# Fitting an antibody to a charged face of ribosomal protein uS9

A surface crowded with glutamates and lysines poses an awkward chemical problem. Charged groups give up water reluctantly, so a binder has to compensate any that it buries while also fitting the nonpolar atoms between them. An antibody Fv faced such a surface on the bacterial small ribosomal subunit protein uS9. All structures and binding changes described here were predicted by computer, not measured in the lab.

Target sequence: MEAVGRRKTSIARVRLFAGKTTTVSINEKPLAKYFPTKELQDIVVEPLKELKLSEHFGISVKVKGGGAHSQAEAIRHGLARTLVAYDITWRKSLKHAGFLKRDPRAKERRKFGLKKARKAPQWSKR

Starting Fv: VH: QVQLVQSGAEVKKPGASVKVSCKASGYSFLYYKMNWVRQATGQGLEWMGWMNPRIGNTGYAQKFQGRVTMTRNTSISTAYMELSSLRSEDTAVYYCARENFDVETGRPNEMDVWGQGTTVTVSS VL: QSVLTQPPSVSAAPGQKVTISCSGSSSIIGKYPVYWYQQLPGTAPKLLIYSNDKRPSGIPDRFSGSKSGTSATLGITGLQTGDEADYYCGTLDPSLNRGYVFGGGTKLTVL

Folding the sequences together gives this model.
């Protein structure tokens, strides 16, 4: 099973394989080697924490763009989507935890060319 | 050292509400769910719900749905459980308990650290 | 909603061995790991066994756990008077909002 996760400019492709032990590989490195802080490791695996699964998975991730924190969040989003693709009955729990939401904001105009000059800023009259 | 310290004993009348606090120290509060478990005198353990301090989402046992609210204040690493419309059968010791998670295996969650308990007495 | 069944009490003499059983359905205890907690009088529960048979750091090896099918067992050897406590099995129940369920507890008396 495979799905894409996104956060800011980070994009993660997550692949899920049934296995005898659970492992997480990110850009061909173990989780702890790619993300050395426990905070970032915990973000990546939050969907697994939420589901409390009896099954084991080999999890393979390709991630690019953004900083470490946005990459961890993109992986979390992709992992949640991949888990739903593997077993739809997990969707309710993952949705309730907010792991299926994607940040709609994107610099590269993900839907249609929203102008940067949405002046929006400010001020005034709004 | 990982520690959970709860607020002191409470005496309440039927129909009132109680809010128990649980202050965490010695670990990253945001990344472990907090559970609440109660125990009436001479009775077994009864799971009430979990709260994820990072997101603020919750999951309650059906028995308490509509009466319980679990919250937190992340700036002081404190979880709260509020139970409303109290009855005499709500008299119990209320525990907070941290949900553990093995990051390397992604597997399974046990309650590994418990608060000391808060006695709530509901008397008419 | 006690879906886990434990004997209400067990007893044995100091130095002896005792086992405490925990049974439930295949959809819960047969699928999810079993945890064991010790509750000494007047204290909070303390984790003794996780993942069916693993001990946290600081728990002596005279405490052991196992699971076969829909039955789990806590074993205690070399009984000491300080082992008098209530013992609870627990497991995950996904039908409880991904929550926990506990057995009714077993009171251990050391003669």
């Amino acid at each position: 099973m495979e799905a894409v996760g996104r956060r800011k400019t980070s994009i993660a492709r997550v692949r899920l394989f049934a296995g005898k032990t659970t492992t997480v590989s990110i850009n061909e490195k173990p989780l702890a080697k790619y993300f050395p802080t426990k905070e970032l490791q915990d973000i990546v695996v939050e969907p697994l924490k939420e589901l409390k699964l009896s099954e084991h998975f080999g999890i393979s991730v390709k991630v690019k763009g953004g900083g470490a924190h946005s990459q961890a969040e993109a992986i979390r989003h992709g992992l949640a989507r991949t888990l739903v693709a593997y077993d739809i009955t997990w969707r309710k729990s993952l949705k309730h935890a907010g792991f299926l939401k994607r940040d709609p904001r994107a610099k590269e105009r993900r839907k249609f060319g929203l102008k940067k000059a949405r002046k929006a800023p400010q001020w005034s009259k709004r | 050292q990982v520690q959970l310290v709860q607020s002191g004993a409470e005496v309440k009348k039927p129909g009132a509400s109680v809010k128990v606090s649980c202050k965490a120290s010695g670990y990253s509060f945001l990344y472990y769910k907090m559970n609440w478990v109660r125990q009436a005198t001479g009775q077994g353990l009864e799971w009430m719900g979990w709260m994820n301090p990072r997101i603020g989402n919750t999951g309650y046992a059906q028995k308490f749905q509509g009466r319980v609210t679990m919250t937190r204040n992340t700036s002081i690493s404190t979880a709260y459980m509020e139970l409303s419309s109290l009855r005499s059968e709500d008299t119990a010791v209320y525990y907070c308990a941290r949900e553990n998670f093995d990051v390397e295996t992604g597997r399974p969650n046990e309650m590994d650290v418990w608060g000391q308990g808060t006695t709530v007495t509901v008397s008419s | 909603q006690s879906v886990l069944t434990q004997p209400p009490s067990v007893s044995a003499a100091p130095g002896q061995k005792v086992t405490i059983s925990c049974s439930g359905s295949s959809s819960i205890i047969g699928k999810y790991p079993v945890y064991w907690y010790q509750q000494l009088p007047g204290t909070a529960p303390k984790l003794l066994i996780y993942s069916n048979d693993k001990r946290p750091s600081g728990i002596p090896d005279r405490f052991s756990g196992s699971k076969s099918g829909t039955s789990a067992t806590l074993g205690i050897t070399g009984l000491q008077t300080g082992d008098e406590a209530d013992y609870y099995c627990g497991t995950l129940d996904p039908s409880l909002n991904r929550g926990y369920v506990f057995g009714g507890g077993t009171k251990l008396t050391v003669l």

Numbering is sequential along each chain. Antibody residues carry the label VH or VL, and unlabelled residues belong to the target. Each round applied one or more swaps to the running best, beginning with the starting Fv.

## Round 1: VH I55D

VH Ile55 in CDR-H2, which rested against the target's Phe99, became aspartate. Introduced into the running best, the swap produced a predicted loss in binding and was dropped. No reliable pose emerged, but a carboxylate was probably a poor substitute for a hydrocarbon beside an aromatic ring.

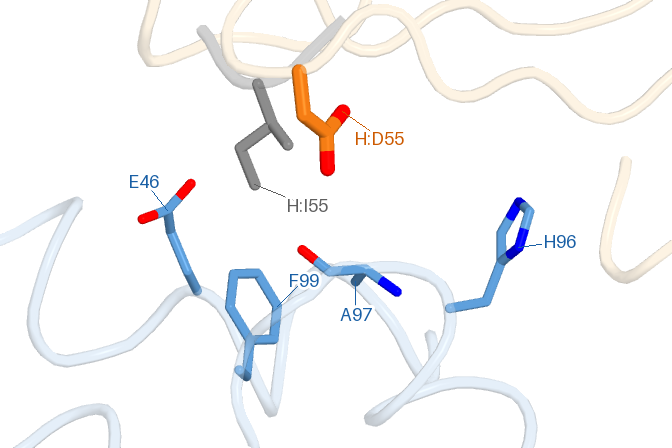
VH I55D, with the old side chain in gray, the new one in orange and target residues Glu46, His96, Ala97 and Phe99 in blue. These views use one predicted model apiece and draw its polar contacts as dashes; the text follows the consensus of the predictions, so the two can differ.

## Round 2: VH R107T

VH Arg107 in CDR-H3 hydrogen-bonded to the Leu53 backbone and lay against His56. Basically, swapping it for threonine pushed predicted binding upward, giving a new running best.

The threonine only grazed Thr22 and His56, so local contacts did not explain the gain. Elsewhere, VH Arg54 no longer sat near Arg76, which may have eased repulsion.

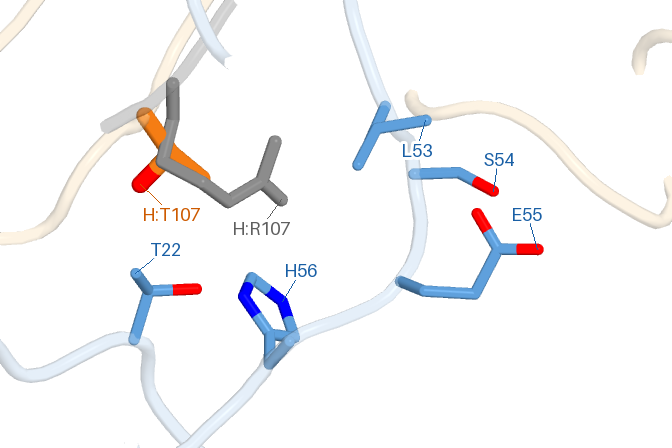
VH R107T near target Thr22, Leu53 and His56.

## Round 3: VH E104D, T107P, N109R and VL R98Y

In CDR-H3, VH Glu104 brushed Thr22, VH Thr107 brushed Thr22 and His56, and VH Asn109 had no stable partner. VL Arg98 in CDR-L3 touched Leu51 and made a backbone hydrogen bond to Lys52.

If these four swaps were made, binding would probably be severely compromised, so they were discarded. The variant could not be placed confidently, and no single swap could be blamed.

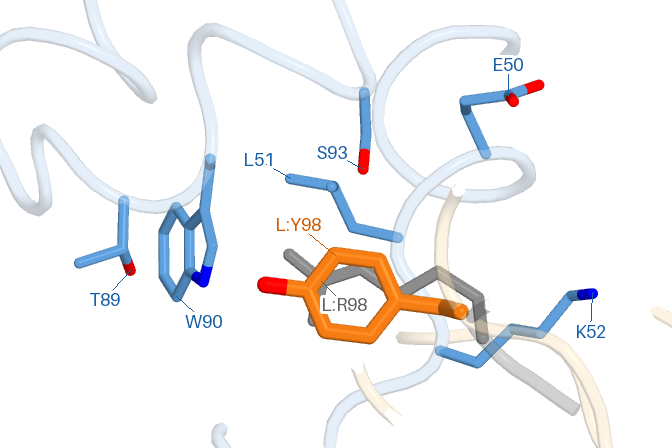
VL R98Y near target Glu50, Leu51 and Lys52.

## Round 4: VH F101R

Arginine replaced VH Phe101, a CDR-H3 ring nestled against Val45, Leu48 and Lys49 on a target helix. The mutant was expected to bind far less avidly than the running best. Its pose was uncertain, but the swap likely forced a charge onto a largely nonpolar patch.

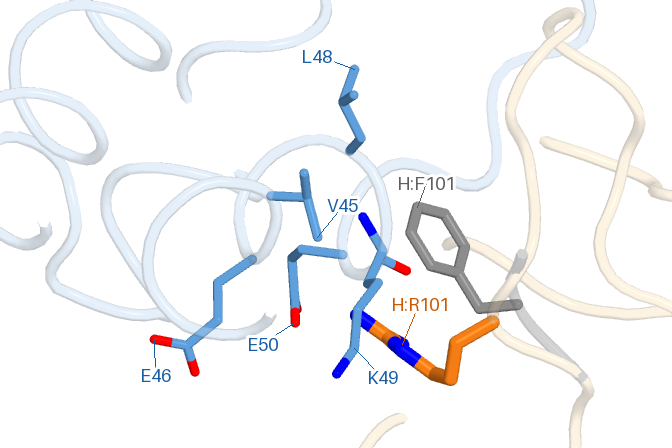
VH F101R laid onto the earlier design's pose, beside target Val45, Leu48 and Lys49.

## Round 5: VH K33Y, F101L and VL R98Y, Y100Q

VH Lys33 in CDR-H1 formed a salt bridge with Glu50 and bonded to the Lys49 backbone, though it lay near the like-charged Lys52. VH Phe101 covered its helical patch, VL Arg98 held Leu51 and Lys52, and VL Tyr100 skimmed Lys52.

Introduced together, the swaps produced a large computed loss in binding and left no dependable pose. Removing a salt bridge and aromatic packing at once may have cost too much.

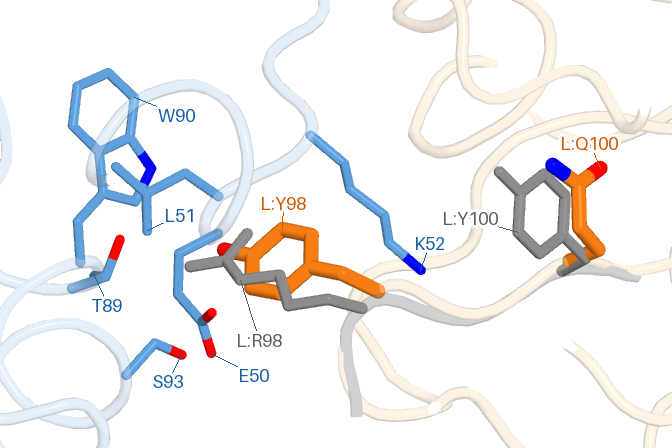
VL R98Y and Y100Q laid onto the earlier design's pose, near target Glu50, Leu51 and Lys52.

## Round 6: VH F101W

VH Phe101, still against Val45, Leu48 and Lys49, became tryptophan. This pushed predicted binding downward, and phenylalanine stayed. The indole reached Val45 and Lys49 but lost Leu48. Together with the arginine result, this suggested that the patch selected for shape as well as nonpolar character.

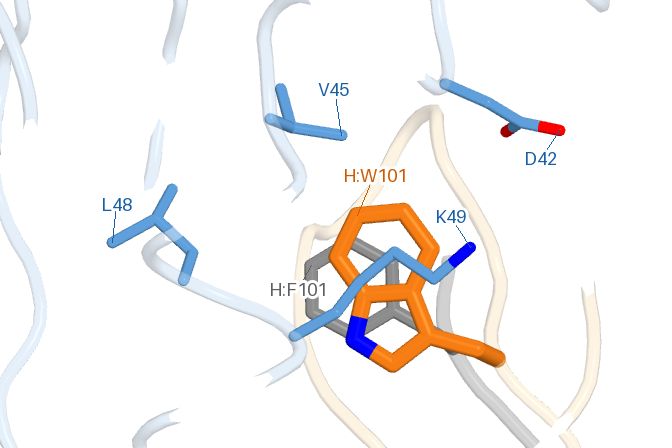
VH F101W with target Asp42, Val45, Leu48 and Lys49.

## Round 7: VL P94G

VL Pro94 in CDR-L3 had no lasting target contact. If it were swapped for glycine, binding would probably be about the same, so the running best stood. Glycine found no partner either, although VL Arg98 settled against Lys52. Proline's rigidity apparently mattered little here.

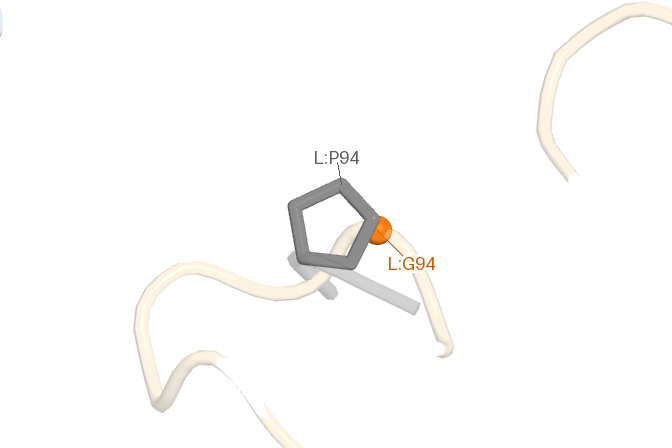
VL P94G, with the old binder laid onto the new pose and no target residue close enough to draw.

## Round 8: VL P94R

The same unengaged VL Pro94 became arginine. This mutant was predicted to bind more avidly than the running best and took its place.

VL Arg94 hydrogen-bonded to the Leu51 backbone. VL Arg98 gained packing on Lys52 and both a salt bridge with Glu50 and a bond to its backbone, while VH Lys33 stopped packing against Glu50. Since glycine had changed little, the benefit probably came from arginine's reach and hydrogen-bond donors.

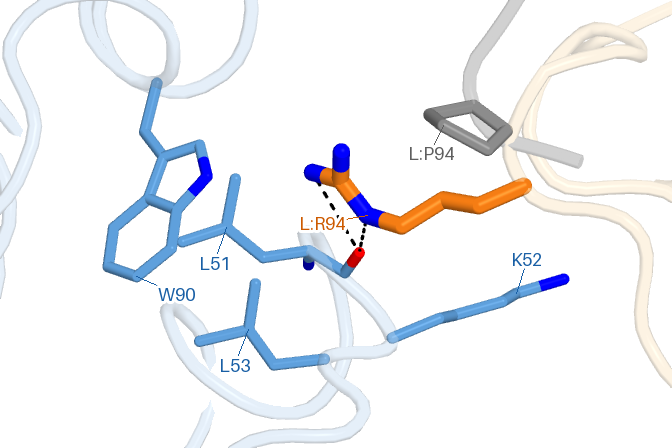
VL P94R with target Leu51, Lys52, Leu53 and Trp90.

## Round 9: VH N52H, R54N, P108M and VL R98T

VH Asn52 and VH Pro108 lightly touched Glu50 and Leu53, respectively. VH Arg54 paired with Glu46, while VL Arg98 engaged Glu50, Leu51, Lys52 and Ser93.

In the running best, these swaps produced a steep predicted loss in binding and were not kept. No trustworthy pose was found. Losing two salt bridges was a plausible cause, though neither loss was tested alone.

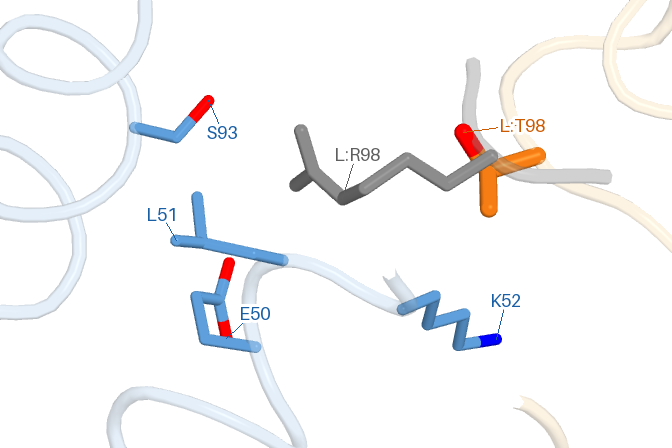
VL R98T with target Glu50, Leu51, Lys52 and Ser93.

## Round 10: VL Y32Q

VL Tyr32 in CDR-L1 leaned on Ser54 in a target loop. Basically, glutamine here pushed modelled binding downward, so tyrosine remained. The new side chain scarcely reached Ser54, suggesting that a flexible amide covered this loop less well than a broad ring.

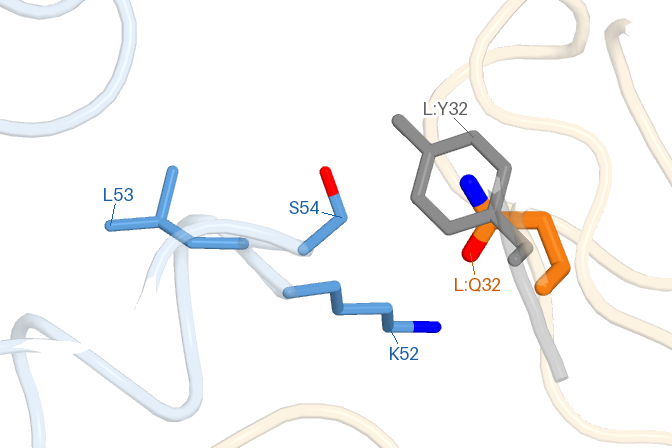
VL Y32Q beside target Lys52, Leu53 and Ser54.

## Round 11: VH L30I, P108L, N109Y and VL L92Y

VH Leu30 and VH Asn109 lacked persistent contacts, VH Pro108 grazed Leu53, and VL Leu92 lay against Lys52. If all four swaps were made, binding would probably be improved, and this variant became the running best.

VH Tyr109 packed against Leu48, Lys49 and Lys52 and hydrogen-bonded to the backbones of Leu48 and Leu53. VL Tyr92 covered Lys52 and Leu53, also bonding to the Leu53 backbone. VH Ile30 remained unengaged, VH Leu108 brushed Thr22 and His56, and VH Tyr31 picked up Ile43 and Glu46.

Tyrosine can lay its ring along a lysine's carbon chain while its hydroxyl bonds to backbone. That may explain the gain, but the credit belonged to the whole set.

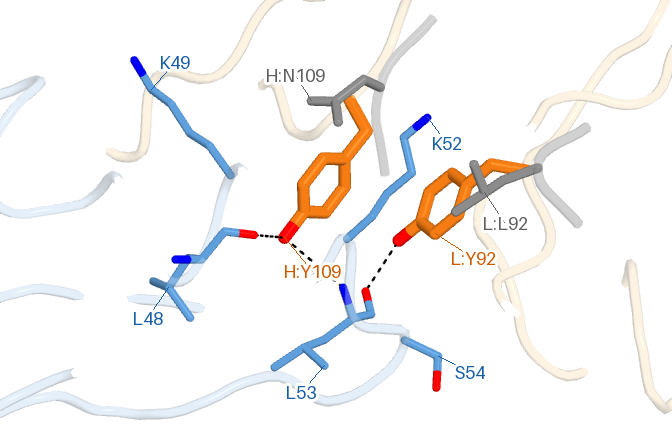
VH N109Y and VL L92Y with target Leu48, Lys49, Lys52 and Leu53.

## Round 12: VH E104F

VH Glu104, by now resting on Ala32, became phenylalanine. The mutant was expected to bind much less avidly than the running best.

The ring met Thr22, Leu31 and Val45, but the pose shifted. Despite some new contacts elsewhere, VH Phe101 lost Val45, and VH Tyr31 lost Ile43 and Glu46. The added ring may have competed with existing packing.

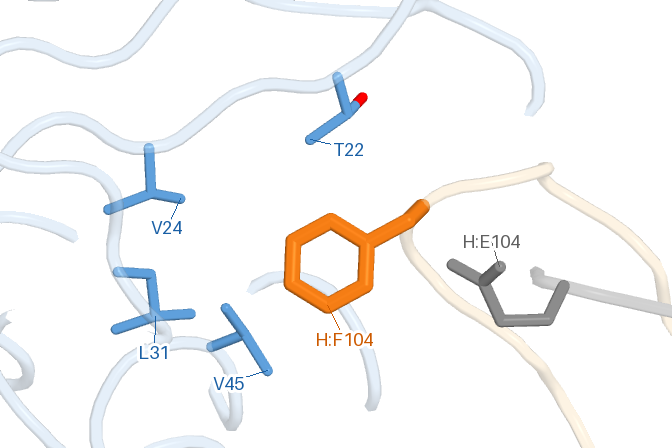
VH E104F near target Thr22, Leu31 and Val45, with the old binder laid onto the new pose.

## Round 13: VH Y31L, R54A, N57S, Y109D

VH Tyr31 spanned Glu39, Asp42, Ile43 and Glu46, and VH Arg54 paired with Glu46. VH Asn57 bonded to Glu50 and touched His96, while VH Tyr109 held Leu48, Lys49, Lys52 and Leu53.

Introduced into the running best, the swaps produced a large predicted loss in binding, with no credible pose. Shrinking four contacting side chains probably removed too much interface.

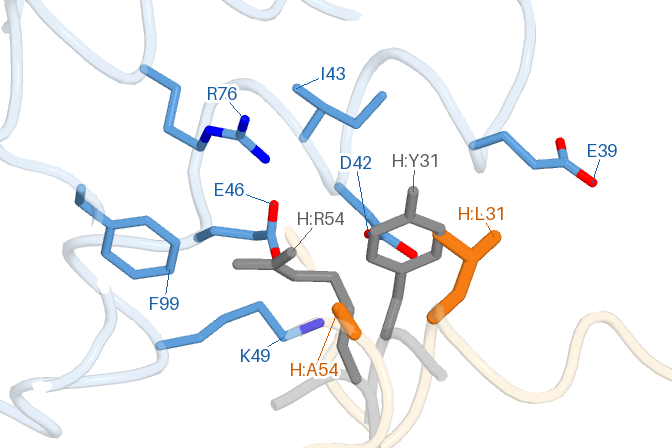
VH Y31L and R54A with target Glu39, Asp42, Ile43 and Glu46.

## Round 14: VH Y32E, V103T, Y109W and VL R94F

VH Tyr32 skimmed Lys38 and Asp42, and VH Val103 touched Val24. VH Tyr109 and VL Arg94 both bonded to target backbone near Lys52. Together, the swaps pushed predicted binding sharply downward.

In a shifted pose, VH Glu32 paired with Lys49 but approached the like-charged Asp42, and VH Thr103 bonded to Gln41. VH Trp109 had no stable contact, and VL Phe94 kept only Lys52. The lost backbone bonds were one possible cause among several.

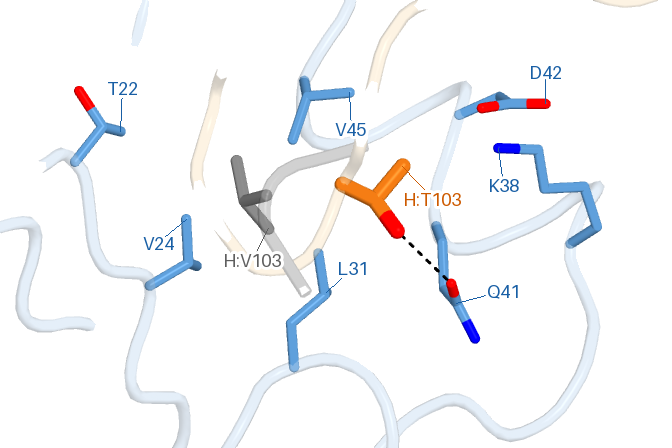
VH V103T near target Val24, Lys38 and Gln41.

## Round 15: VH Y32N

VH Tyr32 in CDR-H1 made only glancing contact with Lys38 and Asp42. If it were swapped for asparagine, binding would probably be compromised, so it was retained.

Asparagine hydrogen-bonded to Asp42 and Lys49, yet the bonds from VH Asn52 to Glu50 and from VL Tyr92 to Leu53 disappeared. Distant losses seemingly outweighed local gains.

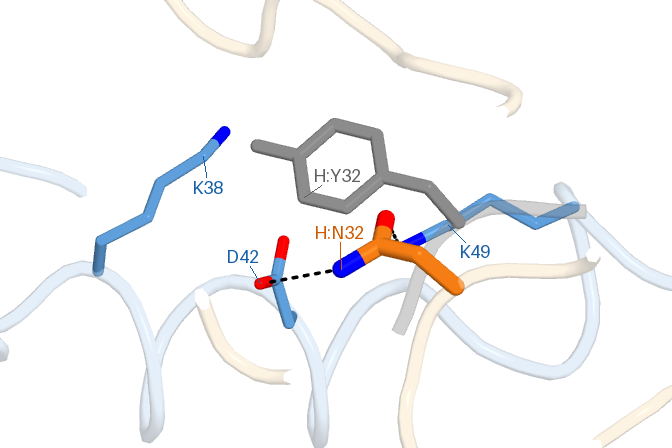
VH Y32N with target Lys38, Asp42 and Lys49.

## Round 16: VH E104Y

Tyrosine replaced VH Glu104, which lay against Ala32. This mutant was predicted to bind far less avidly than the running best.

The tyrosine kept Ala32 and bonded to its backbone, but VL Tyr92, VL Arg94 and VL Arg98 each lost a contact. As with phenylalanine, either the added bulk or the missing negative charge may have unsettled the wider interface.

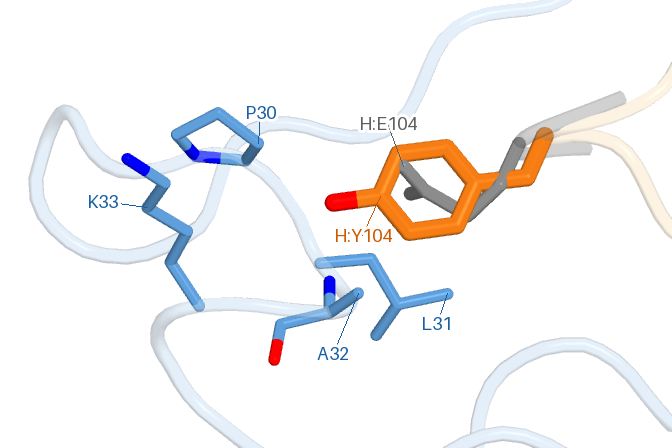
VH E104Y beside target Pro30, Leu31, Ala32 and Lys33.

## Round 17: VL L96R

VL Leu96 in CDR-L3, which had no consistent target contact, became arginine. Introduced into the running best, the swap produced a large computed loss in binding and was dropped.

Arginine found no partner either, while VH Tyr109 lost Lys49, VL Tyr92 its bond to Leu53, and VL Arg94 its packing on Lys52. The effect was presumably indirect, perhaps through loop shape.

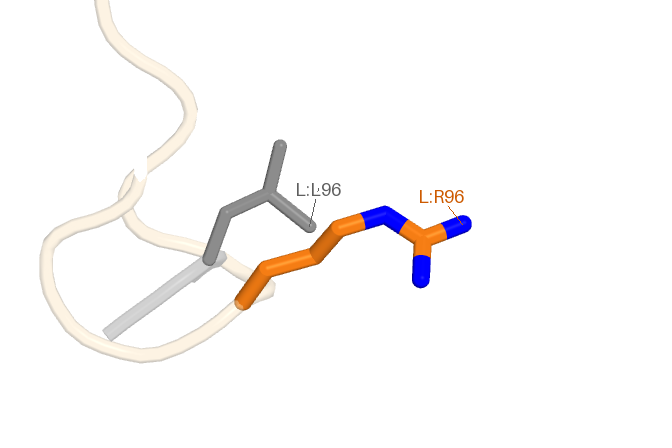
VL L96R, with no target residue near enough to draw.

## The resulting Fv

The overall best came from round 11 and carried VH L30I, R107T, P108L and N109Y with VL L92Y and P94R. Its predicted binding was far better than that of the starting Fv, although its interface was modelled with only moderate confidence.

Final Fv: VH: QVQLVQSGAEVKKPGASVKVSCKASGYSFIYYKMNWVRQATGQGLEWMGWMNPRIGNTGYAQKFQGRVTMTRNTSISTAYMELSSLRSEDTAVYYCARENFDVETGTLYEMDVWGQGTTVTVSS VL: QSVLTQPPSVSAAPGQKVTISCSGSSSIIGKYPVYWYQQLPGTAPKLLIYSNDKRPSGIPDRFSGSKSGTSATLGITGLQTGDEADYYCGTYDRSLNRGYVFGGGTKLTVL

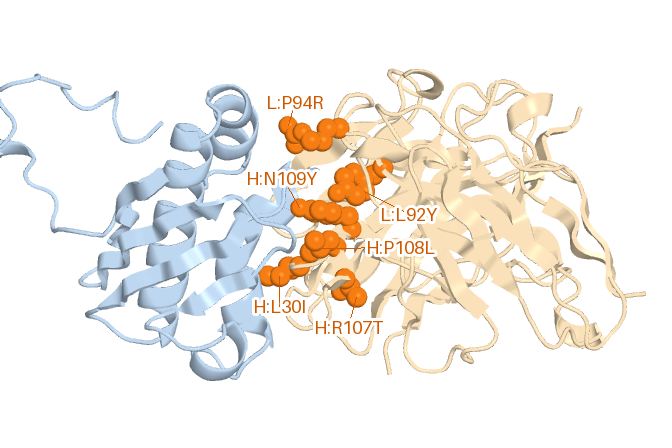
The whole final complex, with the target in pale blue, the binder in pale orange and side chains that differ from the start as orange spheres.

## What this target wants from a binder

Along the helical surface, the predictions favored phenylalanine at VH 101, against Val45, Leu48 and Lys49, over a larger ring or a charge. They also preferred isoleucine to aspartate at VH 55, and tyrosine to a smaller amide at both VH 32 and VL 32.

Around Glu50 to Leu53, they favored side chains that could both pack and hydrogen-bond to backbone: arginine at VL 94 and VL 98, and tyrosine at VH 109 and VL 92. Of these, only VL Arg94 was tested alone. The best model also laid VH Tyr31 along the helix and matched charges, pairing VH Arg54 with Glu46, VL Arg98 with Glu50, VH Glu99 with Lys52 and VH Asp102 with Lys38.

The predictions disfavored aromatic rings in place of VH Glu104, arginine at VL 96, and replacing several established contacts at once. New local contacts did not pay when they came at the expense of the network around the target's Glu50 and Lys52 or the packing along its helix.